Minibinder variants against an Actinomadura LAGLIDADG protein

The starting design was a 71-residue, four-helix minibinder lying across strands, loops and a helical patch of its target, a homing endonuclease LAGLIDADG domain-containing protein from Actinomadura. Structures and outcomes alike were computed, so prediction rather than an assay settled each comparison.

Target sequence: MTVRPPVPPFSERDYTRGLVDADGSLGFTARGYPFIGFTTASSAMIEYFCEKVFEVTGRQRVVNRNKRDGVYNLMVTMEAALEMADWMYYKDCLALERKAARAVSISTWSRPPGMRARSARRRWTEAEDAAIWSMTIPDAAQSLGRTEKSIQMRRWMLQGTHGKQPGASR

Starting binder: MLTFDEVFKSLVYDEEAAQNARNEEEYEEIEEGYIERFKSLSKEEQRELADVAYEMGFDDHADVLWGEINQ

Computed backbone of the complex, before any changes:
Amino acid sequence: MTVRPPVPPFSERDYTRGLVDADGSLGFTARGYPFIGFTTASSAMIEYFCEKVFEVTGRQRVVNRNKRDGVYNLMVTMEAALEMADWMYYKDCLALERKAARAVSISTWSRPPGMRARSARRRWTEAEDAAIWSMTIPDAAQSLGRTEKSIQMRRWMLQGTHGKQPGASR
Amino acid sequence: MLTFDEVFKSLVYDEEAAQNARNEEEYEEIEEGYIERFKSLSKEEQRELADVAYEMGFDDHADVLWGEINQ
């Protein structure tokens, strides 16, 4: 039987929290990284949950059915977990006591100084993705101001399932 | 001995697995695996790989790798 989300209007914060209370988990890994997990047999439910993760955090997720147990599993980590926990487990919400306490811990997590990433690195654009097929790797690196390894790995990704290349057949 | 290319490709394959992990323990096993492979690279290659991961949008993995460089 395939479970589906309700037809709007409804409180999406309360509904999503109910999903995590019933079929999810929250906590920290051994390295101290916050996470939220969600498991379901329903393709409609995993699509809904991924949609909420994107709307709340901006993080896109693609989840395939796991052959080991025939269900969908999703793990959200770091700041995305913090944002989701804060959104779902807002002040005075109705929740399972243990999960609400873990959500508070996640919401107050702060990134250690040594982990701080330089966020100034430039994302790949569609124009760059198209351009790298018309040049040698050294020329593309010079032209785009990227390393040759960045060009090589981007080409590899665009040929695979992780990033479809526009115009690669040219 | 793993090359830069092999380590990066293994990280990309492990990204989906880590994000689809059933529980904390499975997530940690996948994470430790890619950290171990990452640390087999020279420090210069580690810095470049973390930067390349950021460029590709693997922010969570890149954050973890960058943290491992700066211990």

Binder helices 1 and 3 covered target M153, W156 and M157, helix 2 lay against the strands, and acidic side chains met several target arginines. Each variant was built on and compared with the parent, the best design up to that point. Residues below belong to the binder unless marked as the target's.

Variant 1. E16K replaced a glutamate that hydrogen-bonded to target N64, and V52I a valine resting on target S150. The modelled interface was about as stable as the parent's. K16 found no lasting partner, while I52 reached target K149 as well as S150. The bond to target N64 therefore seemed dispensable.

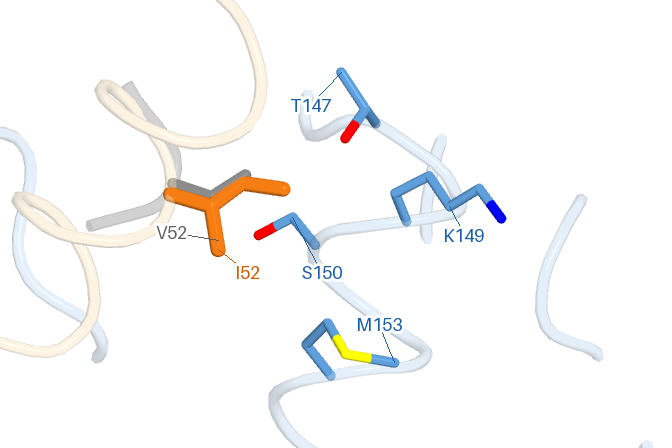
V52I near target K149 and S150, with the old side chain gray, the new one orange and target residues blue. These views use one predicted model apiece and draw its polar contacts as dashes; some don't hold up in repeat predictions, and the text doesn't count them.

Variant 2. V12T and N20R changed residues lying against target W156 and V63, respectively. Predicted binding decreased. T12 kept target W156 and added H162, but R20 only grazed target N66 and N73, and Y13 and Q19 lost contacts. A hydroxyl may have suited the hydrophobic patch poorly, or the long arginine may have unsettled helix 1.

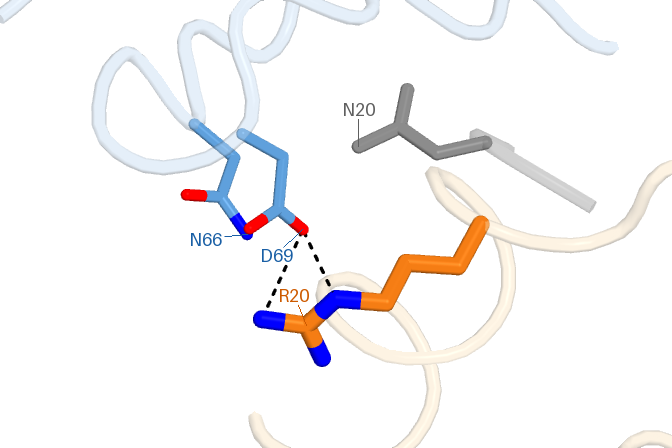
N20R near target N66 and D69, with the old binder laid onto the new pose.

Variant 3. The swaps were F8V, Y54E and N70H. F8 had covered target M153, W156 and M157, Y54 had met target R121 and R123, and N70 had hydrogen-bonded to the backbone of target G114. Computed binding was worse than the parent's. V8 reached only target M153, and H70 lost the hydrogen bond. A new salt bridge from E54 to target R116 apparently could not offset such losses.

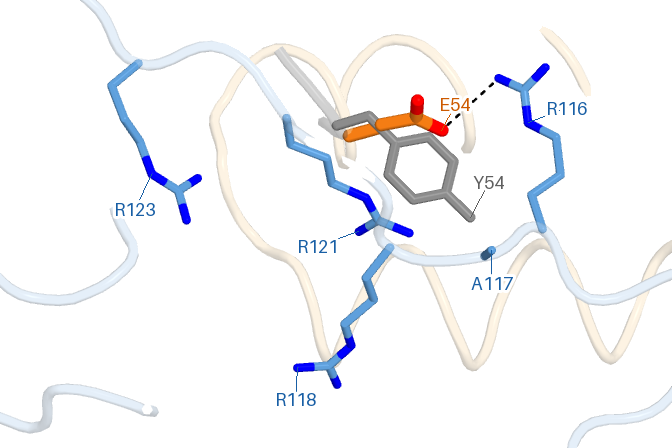
Y54E among target R116, R118, R121 and R123.

Variant 4. E16K, at the position bonded to target N64, was paired with G67E, where glycine had only brushed target G114 and M115. The complex was predicted to form more readily, and this became the parent. K16 again had no steady partner, whereas E67 hydrogen-bonded to target Y33 and lay against target Y33, P112 and M115. Since E16K had brought no evident gain in variant 1, filling the space beside helix 4 was the likelier cause.

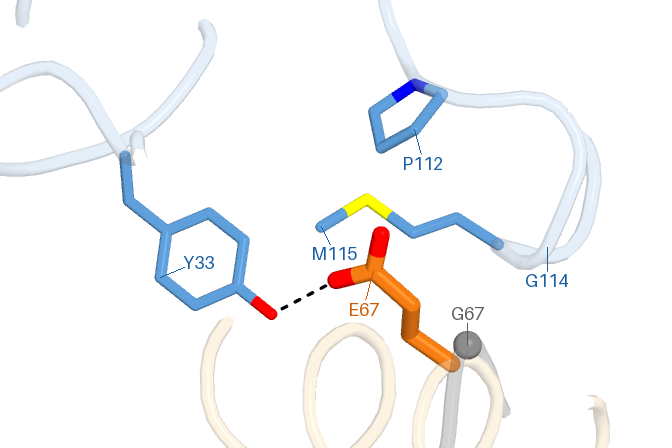
G67E beside target Y33, P112, G114 and M115.

Variant 5. R22N replaced an arginine touching target N73 and close to the like-charged target R68, while D59Y replaced an aspartate salt-bridged to target R121 and R123. The modelled interface was far less stable. N22 hydrogen-bonded to target N66 and N73. Y59 touched target R118 and hydrogen-bonded to R123, but a neutral ring could not replace the salt bridges, a plausible source of the loss.

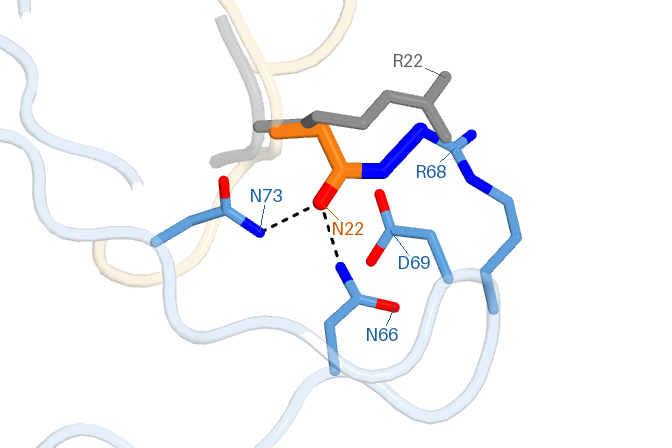
R22N near target N66, R68, D69 and N73.

Variant 6. E26Q, E31I and D60Q neutralized three acids. E26 had grazed target R68, E31 had met target R31 and Y33, and D60 had engaged target R59, T77 and M78. Predicted binding showed essentially no change. Salt bridges to target R31 and R59 disappeared, but Q60 hydrogen-bonded to target M75 and T77, and E28 gained hydrogen bonds, which perhaps compensated.

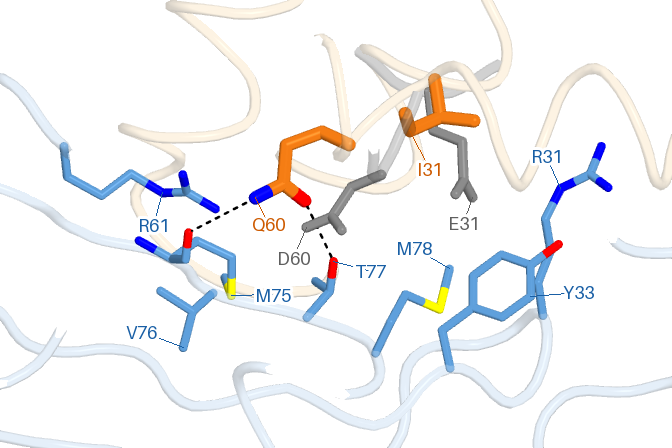
D60Q and E31I with target R31, Y33, M75 and T77.

Variant 7. R22N, E24K and E26D altered residues that had touched target N73, F35 and, faintly, R68. Expected binding was on par with the parent's. N22 again bonded to target N66 and N73, K24 lay on target T29 and F35, and D26 made no steady contact. This stretch appeared tolerant, which pointed to D59Y as the more likely problem in variant 5.

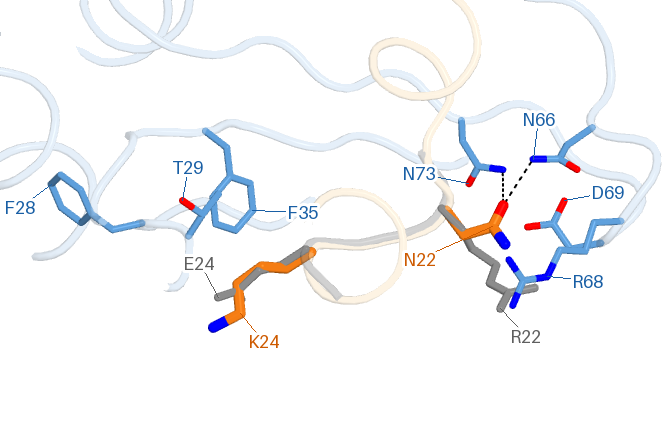
R22N and E24K with target T29, F35, N66 and N73.

Variant 8. K16R changed a residue with no steady contact, E55D shortened an acid bonded to target R146 and S150, and E67D shortened one bonded to target Y33. The complex was predicted to form about as readily. R16 skimmed target N64, D55 kept the salt bridge to target R146, and D67 kept its hydrogen bond. The shorter acids probably sufficed because they still reached these partners.

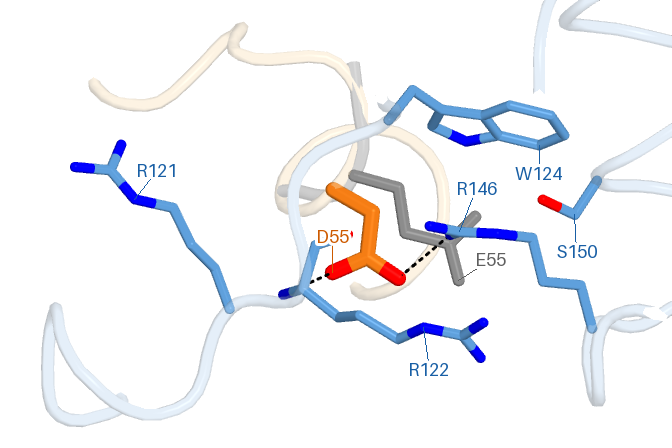
E55D among target R122, W124, R146 and S150.

Variant 9. The swaps were D5A, Q19N and E24H. D5 had salt-bridged to target K149 and touched M153, Q19 had met target R61 and the M75 backbone, and E24 had rested on target F35. The modelled interface was more stable, making this the new parent. The new residues kept those contacts except the salt bridge, which E45 took over. The contacts did not clearly explain the gain or single out a swap.

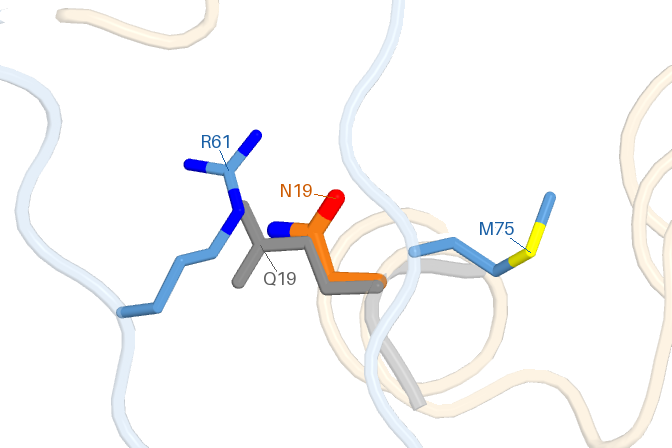
Q19N beside target R61 and M75.

Variant 10. F4Y added a hydroxyl to the ring lying on target K149, and E67D shortened the side chain touching target Y33, P112 and M115. Predicted binding fell. Y4 stayed on target K149, D67 no longer reached target P112, and N19 traded its backbone bond with target M75 for one with N64. As E67D had been tolerated in variant 8, the hydroxyl or the combination may have been responsible.

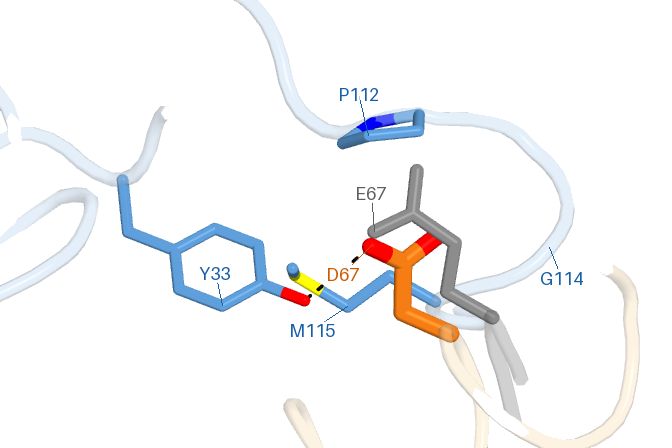
E67D near target Y33, P112, G114 and M115.

Variant 11. F4Q replaced the ring against target K149, and N70L the amide bonded to the backbone of target G114. Computed binding was far worse than the parent's. Q4 hydrogen-bonded to target K149, but E45 lost its salt bridge there and A5 left target M153. L70 touched target G114 without bonding to it. Losing either the aromatic packing or the amide's hydrogen bond could have mattered.

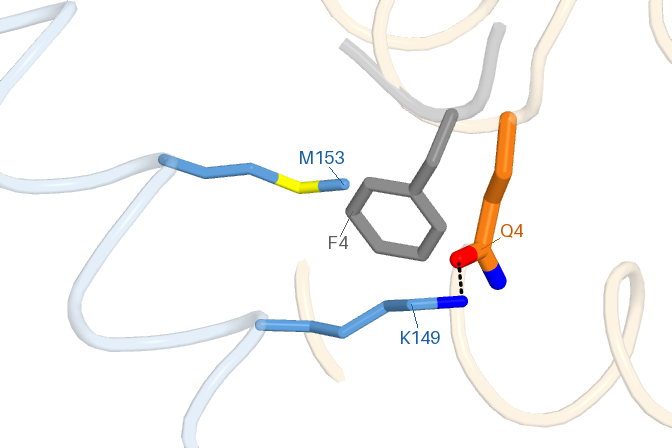
F4Q beside target K149 and M153.

Variant 12. A5R enlarged a residue on target M153, and E32M replaced an acid paired with target R31. The complex was predicted to form less readily. R5 still touched target M153, M32 had no lasting partner, and the binder shifted, separating N19 from target M75. Both swaps made the binder more positive, which plausibly suited the nearby basic target residues poorly.

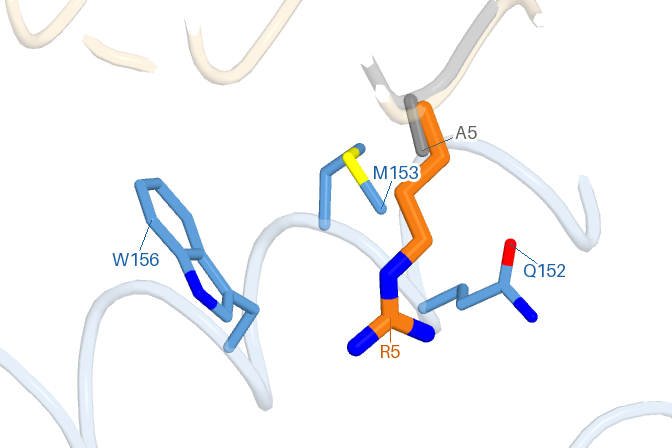
A5R near target Q152, M153 and W156.

Variant 13. Y13F changed a ring on target W156, and R22Y an arginine that now salt-bridged to target D69 beside R68. The modelled interface was less stable. F13 kept target W156 and added T161, while Y22 lay against target R68 and D69. N19 again lost its bond to target M75. Arginine had been dispensable in variant 7, so the bulky ring at 22 or the missing hydroxyl at 13 seemed likelier causes than charge alone.

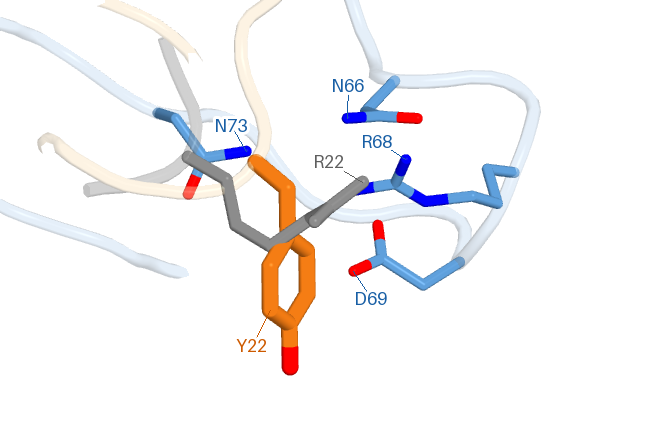
R22Y among target N66, R68, D69 and N73.

Variant 14. A5V altered the contact with target M153, and E28P replaced a glutamate that lay on target T29 and A30 and bonded to the latter's backbone. Predicted binding decreased sharply. V5 kept its contact, but P28 scarcely reached target A30, and the bond from N19 to target M75 was lost. Proline could not make the glutamate's hydrogen bond and may have distorted helix 2, though it was not tested alone.

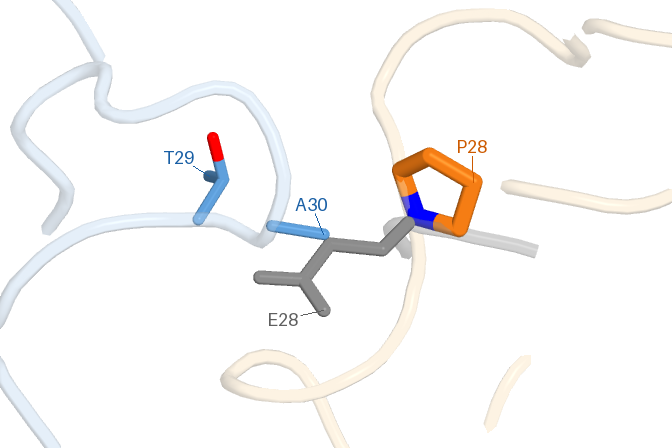
E28P beside target T29 and A30.

Variant 15. E36K changed a residue with no steady target contact. D63S replaced an aspartate that salt-bridged to target R111 and R118, touched target M115 and sat near the acidic target E79. Expected binding was better than the parent's, and both swaps were kept. K36 also lacked a partner, while S63 touched target M78 and hydrogen-bonded to target R111 and the R116 backbone. Serine plausibly relieved repulsion while preserving polar contacts, although a contribution from E36K could not be excluded.

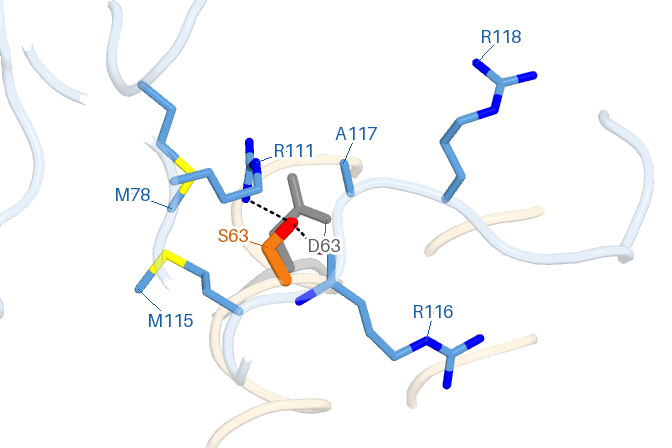
D63S among target M78, R111, R116 and R118.

The best design was variant 15, which carried D5A, E16K, Q19N, E24H, E36K, D63S and G67E and was predicted to bind far better than the start.

Final binder: MLTFAEVFKSLVYDEKAANNARNHEEYEEIEEGYIKRFKSLSKEEQRELADVAYEMGFDDHASVLWEEINQ

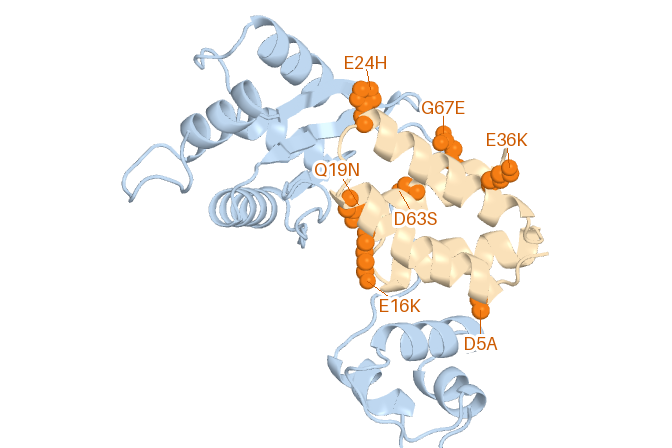
The final complex, with the target pale blue, the binder pale orange and side chains that differ from the start as orange spheres.

Overall, the predictions favored hydrophobic packing on the target's helical patch: F4 on target K149, a small A5 on target M153, and F8, V12, Y13, M56 and F58 around target M153, W156 and M157. Along the strands, they favored N19 with its backbone paired to target M75, Y27 on target Y33, M75 and T77, and E28 bonded to target A30. Acids at 48, 51, 55, 59, 67 and 68 met the target's arginines, with E67 finally pairing with target R31. Position 63, near target E79, appeared to suit a small, neutral hydrogen-bonding side chain instead.

Positions 16, 24, 26, 31 and 60 accepted changes of charge. The predictions disfavored variants that shrank F8, made position 4 or 12 more polar, put arginine at 5 or 20, removed the acid at 32 or 59, replaced N70, placed proline in helix 2, or broke the backbone bond to target M75. Because swaps always came in groups, these preferences remained inferences.